# Redesigning a Nanobody Against a Peptidase A2 Domain, Swap by Swap

The target is a Peptidase A2 domain-containing protein from Bacillota, and the binder is a nanobody; each chain is numbered sequentially from its first residue.

Target sequence: MKIRLENGLPIVSLRIEYRDKKIELDNVLIDTGSSNTIIDADLAGDVGIEIDPIKGKAKRMYGVGGESELCYEQPVSRLKIDSKILEEFRLQLGITRETYGFDAILGSDYFISQKSIIDYKTYSIK

Starting nanobody: QVQLVESGGGLVQAGGSLRLSCAASGSISRLAIRGWYRQAPGKQRELVAAIVGDSPAKYADSVKGRFTLSRDNAKNTVYLQMNSLKPEDTAVYYCNVQTLDDYWGQGTQVTVSS

Predicted complex (target, then binder):
């Protein structure tokens, strides 16, 4: 992934694939200060990742200003992010575009699970 | 604070139809899970149908194909259209809104006579 700085924030573009559908997300925040990865619920719905009213668990999503919003956390199997297949991932779904202006936020759970290196010398995630 | 007002229950013959309504007062997140549960005498409360956001509704197997959950966001209301009713559908039906808090209606009786 290539990192762009937008207002001093690390932004990436990435592809989400789920089952037989895919979507490009162009405004994804890299946030190691977040323990959880969240995708905008409407955008996730476009690839068929929908909030499951049975398996989904309500969670508070906290923004940079300390305000909280409702999101849902649920297991998602075989979520593909670019070239990486997440066999079983606890994904959060919320209204990140309306709340923060981002298509998604990649949190520490993603980077730890993928053993990623965030490299600000080369502006890349390896 | 959210308050739920259920309506549309009653007595109907087997094979008949009823439409339940649940109007909510107050502001509800568009991500709230909204739905219906039912409880027959001596049984546990069970999910009937639920919907969230723009996702398709989910149904209990026992009602799939006969019941339809829909919503009217302008009226802050969800509807349960119940067709091909059977005596085993007899229960108190409860409207539910689940967010970070869990809200319930008072229940409406549905009785299906043979």
């Amino acid at each position: 992934m290539k990192i762009r700085l937008e207002n001093g924030l690390p932004i990436v573009s990435l592809r989400i694939e789920y089952r037989d559908k895919k979507i490009e997300l162009d405004n994804v925040l890299i946030d190691t200060g977040s323990s959880n990865t969240i995708i905008d619920a409407d955008l996730a719905g476009d690839v068929g990742i929908e909030i499951d009213p049975i398996k989904g668990k309500a969670k508070r999503m906290y923004g940079v200003g300390g305000e909280s919003e409702l999101c849902y956390e649920q297991p998602v199997s075989r979520l593909k992010i670019d070239s990486k297949i997440l066999e079983e991932f606890r994904l959060q779904l919320g209204i990140t575009r309306e709340t923060y202006g981002f298509d998604a936020i990649l949190g520490s759970d993603y980077f730890i699970s993928q053993k990623s290196i965030i490299d600000y010398k080369t502006y890349s995630i390896k | 604070q959210v308050q739920l007002v259920e309506s549309g229950g009653g007595l109907v013959q087997a094979g008949g139809s009823l439409r339940l309504s649940c109007a909510a007062s107050g502001s509800i997140s568009r991500l709230a899970i909204r739905g219906w549960y039912r409880q027959a005498p001596g049984k546990q409360r069970e999910l009937v149908a639920a919907i969230v956001g723009d996702s398709p509704a989910k149904y209990a197997d026992s009602v799939k194909g006969r019941f339809t959950l829909s919503r009217d966001n302008a009226k802050n209301t969800v509807y349960l259209q119940m067709n091909s009713l059977k005596p085993e559908d007899t229960a108190v039906y409860y409207c539910n809104v689940q967010t970070l808090d869990d809200y319930w209606g008072q229940g409406t009786q549905v009785t299906v006579s043979s």

Every structure here is a computed model, and every verdict on binding is a prediction drawn from how good the modelled interface looked, not a laboratory measurement.

## 1. A50G

The first reference, meaning the best design so far, was the starting nanobody. A50 sits in its CDR2, where the small methyl side chain rested against the target's P53, a loop residue. The swap to glycine removed that methyl and left no side chain at all.

Predicted affinity for the A50G variant went down. G50 had little more than a glancing contact with P53. The likely reason is the lost bit of nonpolar surface against the proline. The starting nanobody remained the reference.

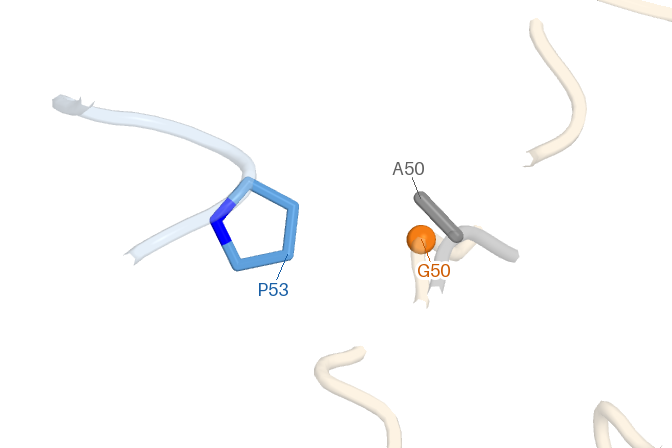
Close-up of A50G with the old side chain in gray, the new one in orange and the target's P53 in blue. Throughout, dashed lines are the polar contacts of just the one model drawn; only those that persist from model to model count as bonds in the text.

## 2. S29V

S29 is in CDR1, at the edge of the interface, where it made only slight contact with the target's L70, a strand residue. Valine replaced its small polar side chain with a slightly larger, nonpolar one.

Outcome of S29V: the complex with the target was predicted to be about as stable as before. V29 still made only slight contact with L70. Two hydrogen bonds elsewhere disappeared from the model, one from the backbone of the binder's I33 to Y72 and one from the binder's S55 to E50, so the contacts don't fully explain the near tie. The reference did not change.

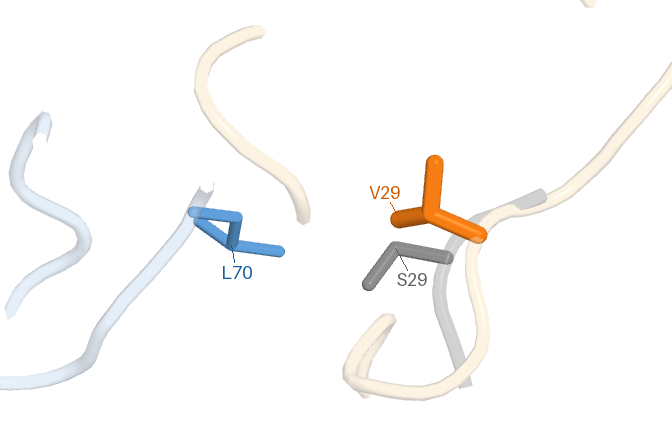
Close-up of S29V beside the target's L70.

## 3. L100N

L100 lies in CDR3. Its greasy side chain sat against the target's K59, R60 and L70, all on strands. Asparagine is shorter than leucine and ends in a polar amide.

Against the target, the L100N form was predicted to perform far worse than the reference. N100 kept its contact with R60 but lost those with K59 and L70. A short polar side chain is probably a poor substitute for leucine next to the nonpolar L70. The reference stayed as it was.

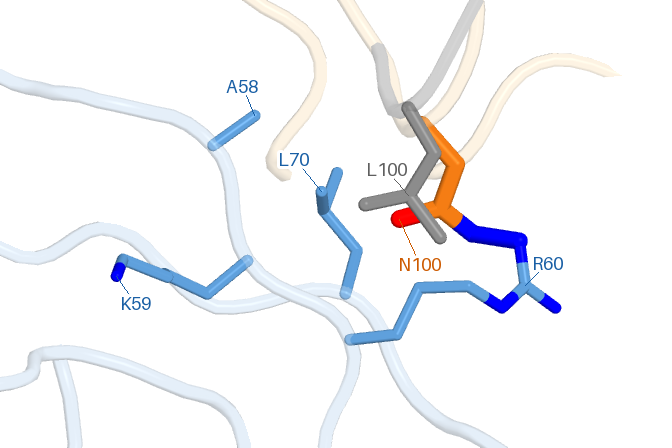
Close-up of L100N with the target's A58, K59, R60 and L70.

## 4. L31Y

L31, in CDR1, was nestled among the target's A41, I51, G94 and I95, while its backbone hydrogen-bonded to Y72. Tyrosine brought a bulky aromatic ring and a hydroxyl group to the same spot.

With L31Y, the overall complex was modelled as much more loosely bound. Y31 still touched A41, I51 and I95, and the backbone hydrogen bond to Y72 survived, but the contact with G94 was gone. The ring may simply be too large, or too polar, for a place that leucine filled well. The design was not carried forward.

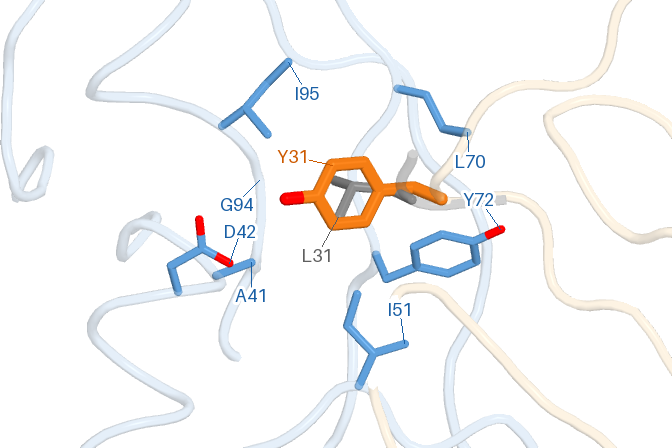
Close-up of L31Y with the target's A41, D42, I51, L70, Y72, G94 and I95.

## 5. I33P/D54I

This design changed two residues. I33, in CDR1, rested against the target's P53 and Y72 and also hydrogen-bonded to Y72 through its backbone. D54, in CDR2, had no steady contact with the target. Proline at 33 is nonpolar but rigid; isoleucine at 54 traded a negative charge for a greasy side chain.

I33P/D54I against the target: no clear effect predicted. P33 touched I51 as well as P53 and Y72, but its backbone hydrogen bond was gone, as was the one from L31. In partial exchange, the side chain of the binder's Q98 gained a hydrogen bond to the backbone of P53. I54 found no steady partner. These gains and losses may have roughly balanced, though the pair can't be untangled. The reference was kept.

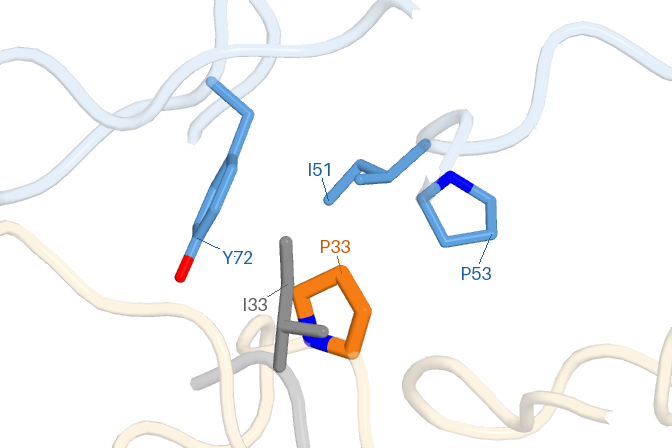
Close-up of I33P with the target's I51, P53 and Y72.

## 6. A50M

A50 came up again, still touching the target's P53 from CDR2. Methionine went the opposite way from glycine, with a long, flexible, nonpolar side chain.

Predicted affinity for the A50M variant dropped. M50 did stay in contact with P53, but three hydrogen bonds vanished elsewhere: those from the backbones of L31 and I33 to Y72, and the one from S55 to E50. One reading is that the extra bulk disturbed how the neighboring loops settled. The reference still had alanine here.

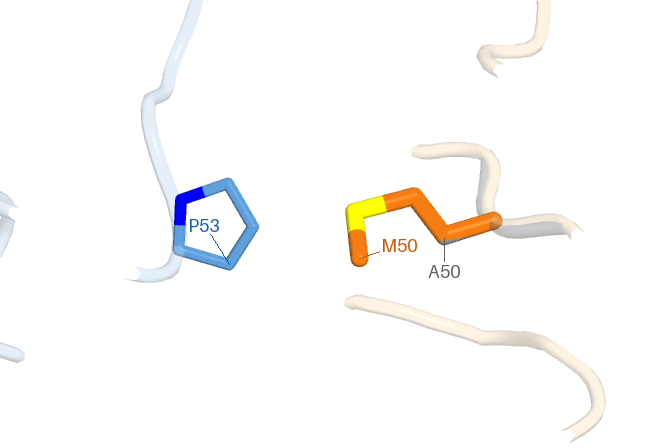
Close-up of A50M near the target's P53, with the old binder laid onto the new pose.

## 7. T99V

T99, in CDR3, sat against the target's L70. Valine has nearly the same size and shape as threonine, with a methyl group in place of the hydroxyl.

Outcome of T99V: the complex with the target was predicted to be strongly destabilized. The model did not settle on a trustworthy placement for this design, so there are no new contacts to interpret and the cause stays open. The reference held.

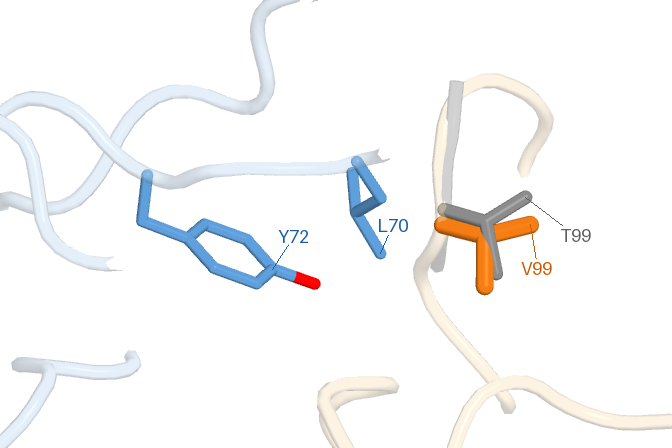
Close-up of T99V with the target's L70 and Y72.

## 8. S29H

S29 in CDR1 still had only its slight contact with L70. Histidine offered a larger, aromatic side chain that can also form hydrogen bonds.

Against the target, the S29H form was predicted to perform better than the reference. H29 hydrogen-bonded to E69 and rested against L70 and I95. A side chain with both polar and aromatic character plausibly suits a spot where an acid lies beside nonpolar residues. S29H was carried forward, and the design containing it became the new reference.

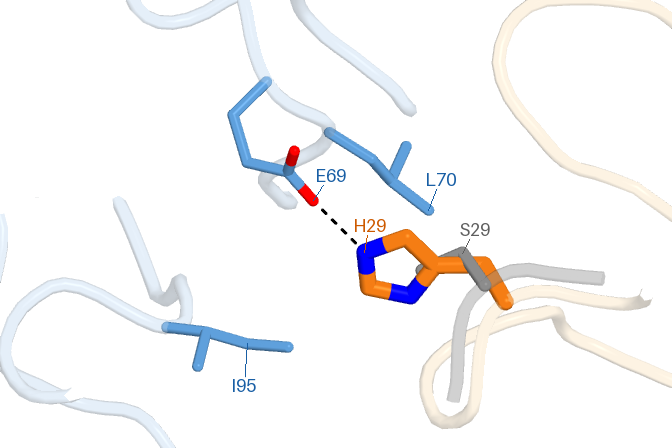
Close-up of S29H with the target's E69, L70 and I95.

## 9. T99P

T99 was changed once more, this time in the reference carrying H29. Its contact was still L70. Proline is nonpolar, and its ring restricts the backbone.

With T99P, the overall complex was modelled as far more loosely bound. P99 touched both A58 and L70, and the binder's P56 gained a contact with E50, but the neighboring L100 lost its contacts with A58 and K59. Proline's rigidity may have shifted CDR3 enough to cost L100 its place. The reference was unchanged.

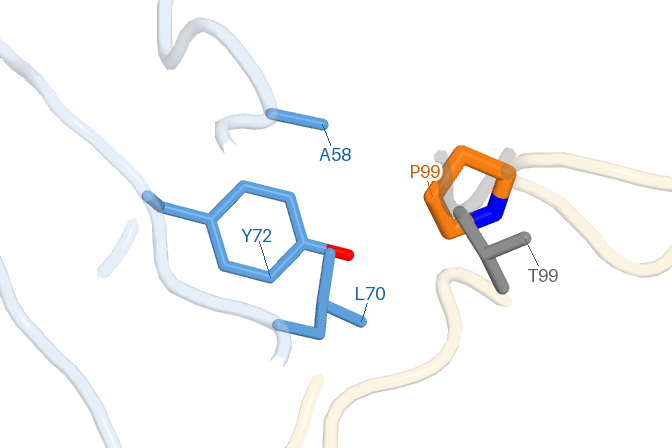
Close-up of T99P with the target's A58, L70 and Y72.

## 10. T99R

The same CDR3 threonine, again in contact with L70, was next swapped for arginine, which is long and positively charged.

T99R against the target: strongly unfavorable, by prediction. R99 only grazed A58 and L70. A long charged side chain is probably a poor match for the nonpolar L70. Threonine stayed in the reference.

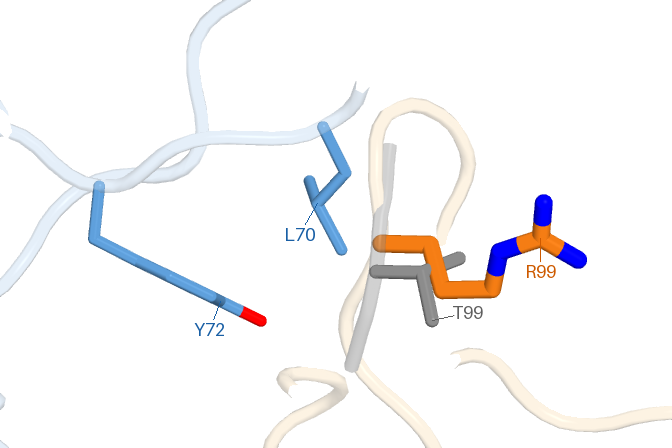
Close-up of T99R with the target's L70 and Y72.

## 11. D54R/S55G

Two neighbors in CDR2 changed together. D54 had no steady contact with the target, while S55 touched E50 and hydrogen-bonded to it. Arginine at 54 reversed the charge from negative to positive, and glycine at 55 removed the side chain.

Predicted affinity for the D54R/S55G variant went up. R54 formed salt bridges with D42 and D46, and its side chain also hydrogen-bonded to the backbone of D42. G55 kept only a faint contact with E50. A positive charge facing two acids is a natural explanation, but the two swaps were never separated, so the credit belongs to the pair. Both were carried forward into a new reference.

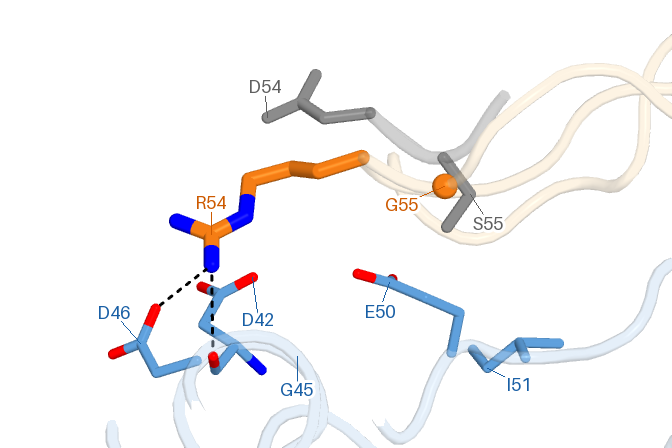
Close-up of D54R/S55G with the target's D42, G45, D46, E50 and I51.

## 12. V52A

V52, also in CDR2, rested against the target's I51 and P53, two nonpolar loop residues. Alanine kept the position nonpolar but trimmed the side chain.

Outcome of V52A: the complex with the target was predicted to be stabilized. A52 kept I51 and let go of P53. Meanwhile, the binder's I33 gained a contact with I51 and a backbone hydrogen bond to Y72, while L31 lost its own backbone bond to Y72. The smaller side chain may have given I33 room to settle closer. V52A joined the reference, alongside S29H, D54R and S55G.

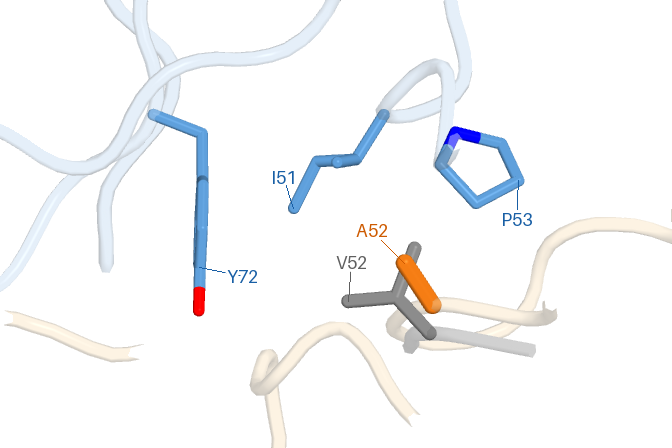
Close-up of V52A with the target's I51, P53 and Y72.

## 13. R30S

R30, in CDR1, formed salt bridges with two acids on the target's helices, D42 and E98. Serine is small and uncharged.

Against the target, the R30S form was predicted to perform worse than the reference. S30 managed only a marginal contact with I95, and both salt bridges were gone. Losing a positive charge that faced two negative ones is the likely reason. Arginine stayed.

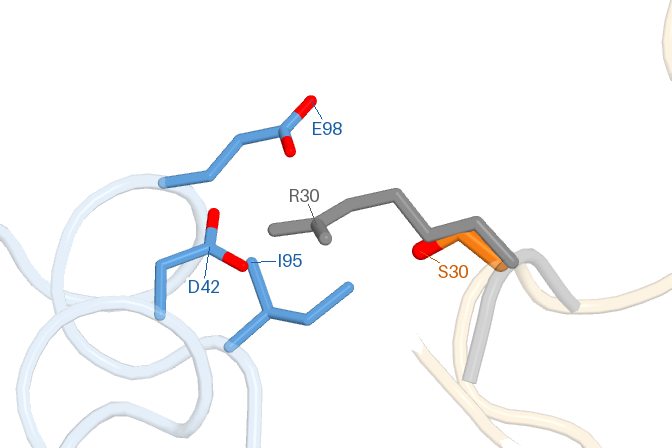
Close-up of R30S with the target's D42, I95 and E98.

## 14. A32Y/K58L

Another double swap. A32, in CDR1, made only slight contact with the target's Y72. K58, in CDR2, formed a salt bridge with D52 and lay against P53 and I54. Tyrosine added a large aromatic ring at 32; leucine kept some bulk at 58 but dropped the charge.

With A32Y/K58L, the overall complex was modelled as more loosely bound. Y32 reached L70, and L58 kept P53 and I54 but not the salt bridge. Nearby, H29 exchanged its hydrogen bond to E69 for one to E98 and lost L70, R30 lost its salt bridge with E98, and the backbone of G55 gained a hydrogen bond to E50. The missing charge opposite D52 may have contributed, but the swaps can't be judged separately. Neither was kept.

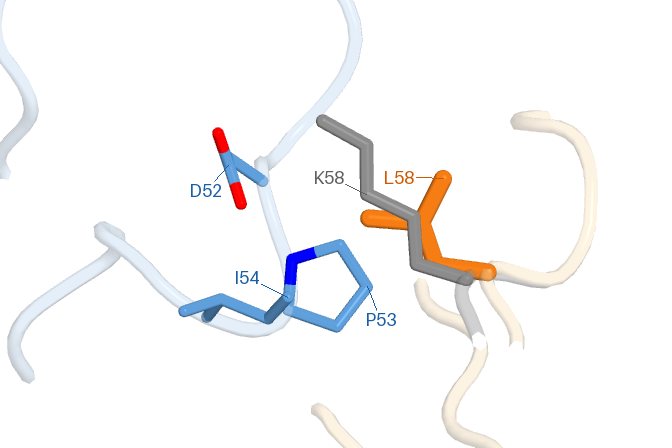
Close-up of K58L with the target's D52, P53 and I54.

## 15. L100E

In the current reference, L100 of CDR3 touched the target's A58, K59, R60 and L70. Glutamate put a negative charge at the end of a somewhat longer side chain, close to two basic residues.

L100E against the target: unfavorable, by prediction. E100 did form a salt bridge with R60, but it lost A58, K59 and L70. The hydrogen bonds from H29 to E69 and from the backbone of I33 to Y72 also disappeared. One new charge pair probably didn't make up for the nonpolar contact given up. Leucine remained in the reference.

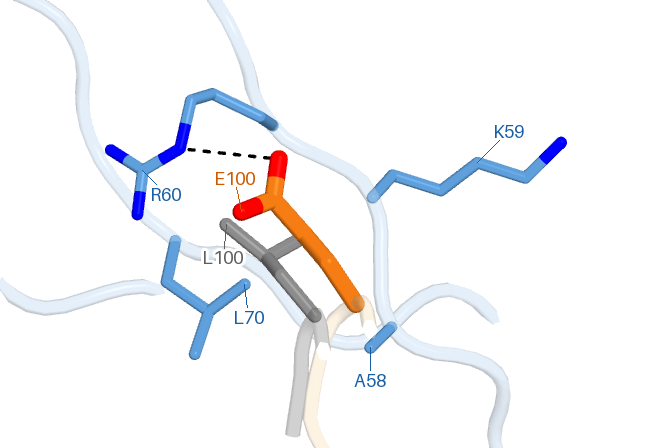
Close-up of L100E with the target's A58, K59, R60 and L70.

## 16. L100Q

The same leucine, with the same four contacts, was swapped for glutamine. It is about as long as glutamate but uncharged, and one carbon longer than asparagine.

Predicted affinity for the L100Q variant stayed about the same. Q100 lost A58 and K59 but held on to R60 and L70. Unlike the asparagine and glutamate versions, it kept its contact with L70, which may be why it held up. With no clear gain, the reference stayed put.

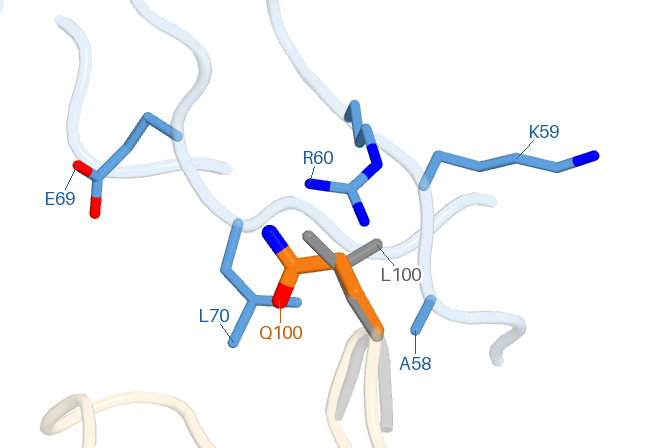
Close-up of L100Q with the target's A58, K59, R60, E69 and L70.

## 17. L31F

L31 of CDR1 now touched the target's A41, I51, Y72, G94 and I95. Phenylalanine gave it an aromatic ring like tyrosine's, but without the hydroxyl.

Outcome of L31F: the complex with the target was predicted to be destabilized. F31 picked up L70 and kept most of its other partners but lost A41, and H29 lost its hydrogen bond to E69. Because this ring is fully nonpolar, size looks like a more probable problem than polarity. L31 was retained.

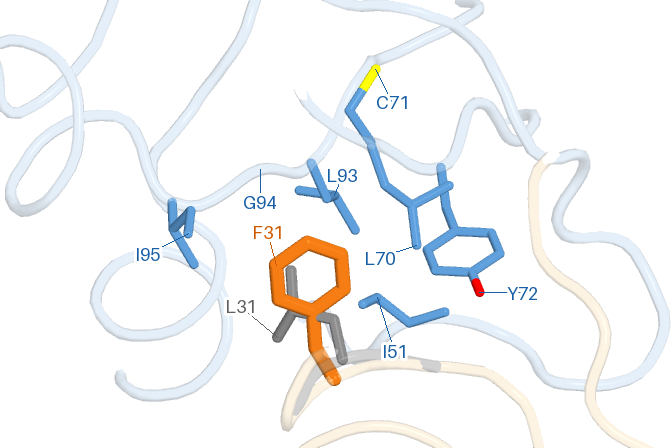
Close-up of L31F with the target's I51, L70, C71, Y72, L93, G94 and I95.

## 18. K58R

K58 of CDR2 still formed its salt bridge with D52 and rested against P53 and I54. Arginine is also long and positively charged.

Against the target, the K58R form was predicted to perform on a par with the reference. R58 reproduced every one of the lysine's contacts, including the salt bridge. That fits a position where the positive charge matters more than which residue carries it. The reference kept its lysine.

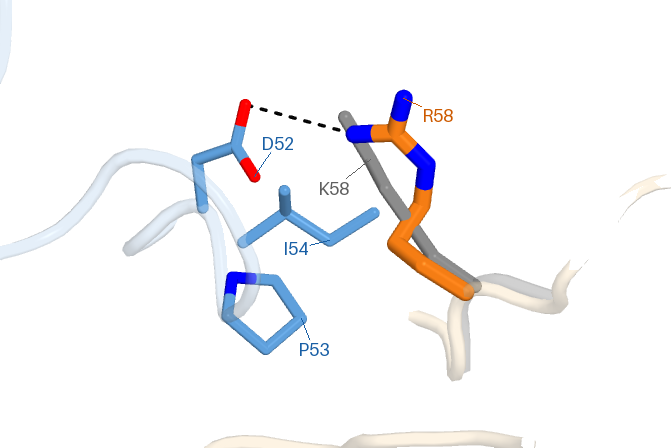
Close-up of K58R with the target's D52, P53 and I54.

## 19. H29R/K58T

The last design changed both loops. H29, in CDR1, hydrogen-bonded to E69 and touched L70 and I95; K58, in CDR2, had its salt bridge with D52 and its contacts with P53 and I54. Arginine gave position 29 a full positive charge, while threonine made position 58 short and neutral.

With H29R/K58T, the overall complex was modelled as more loosely bound. R29 formed a salt bridge with E69 and kept L70 but lost I95. T58 kept only P53. The lost contacts at 58, charge included, may have outweighed the new salt bridge, though the pair leaves this unsettled. Neither swap was carried forward.

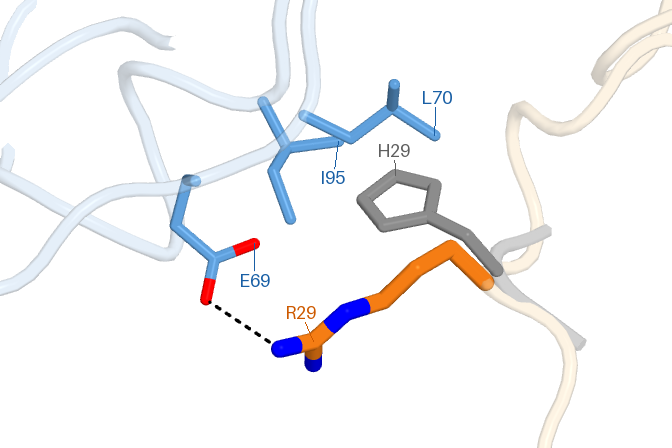
Close-up of H29R with the target's E69, L70 and I95.

## The final design

The best design overall was the reference reached with V52A. It differs from the starting nanobody by S29H, V52A, D54R and S55G, and its predicted binding is far better than the start's.

Final nanobody: QVQLVESGGGLVQAGGSLRLSCAASGSIHRLAIRGWYRQAPGKQRELVAAIAGRGPAKYADSVKGRFTLSRDNAKNTVYLQMNSLKPEDTAVYYCNVQTLDDYWGQGTQVTVSS

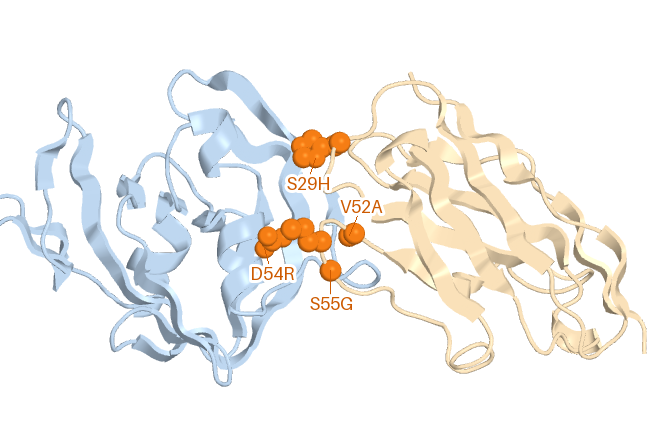
The whole final complex, with the target in pale blue, the binder in pale orange and the side chains that differ from the start as orange spheres.

## What this target wants from a binder

The predictions favor positive charge where the target is acidic. R30 faces D42 and E98, and losing it alone was costly. A positive residue at 58 suits D52: lysine and arginine did equally well, while both neutral replacements came in weaker designs, though always alongside a second swap. Arginine at 54 looks promising opposite D42, but it was only tried together with S55G.

The nonpolar center wants a close fit. Leucine at 31 was favored over both aromatic residues tried. In CDR2, alanine at 50 did better than either glycine or methionine, and alanine at 52 improved on valine. At 100, leucine works well and glutamine matched it, whereas asparagine and glutamate, which both lost L70, did worse.

Two positions deserve separate mention. Histidine at 29 helped by engaging E69, L70 and I95 together; valine there changed little, and arginine was only tested alongside K58T. Threonine at 99 is best left alone: valine, proline and arginine were all predicted to be far worse, and no single chemical reason covers all three.

The things to avoid, then, are giving up positive charges that face acids, crowding positions 31 and 50, and trading the contact with L70 for a lone polar interaction.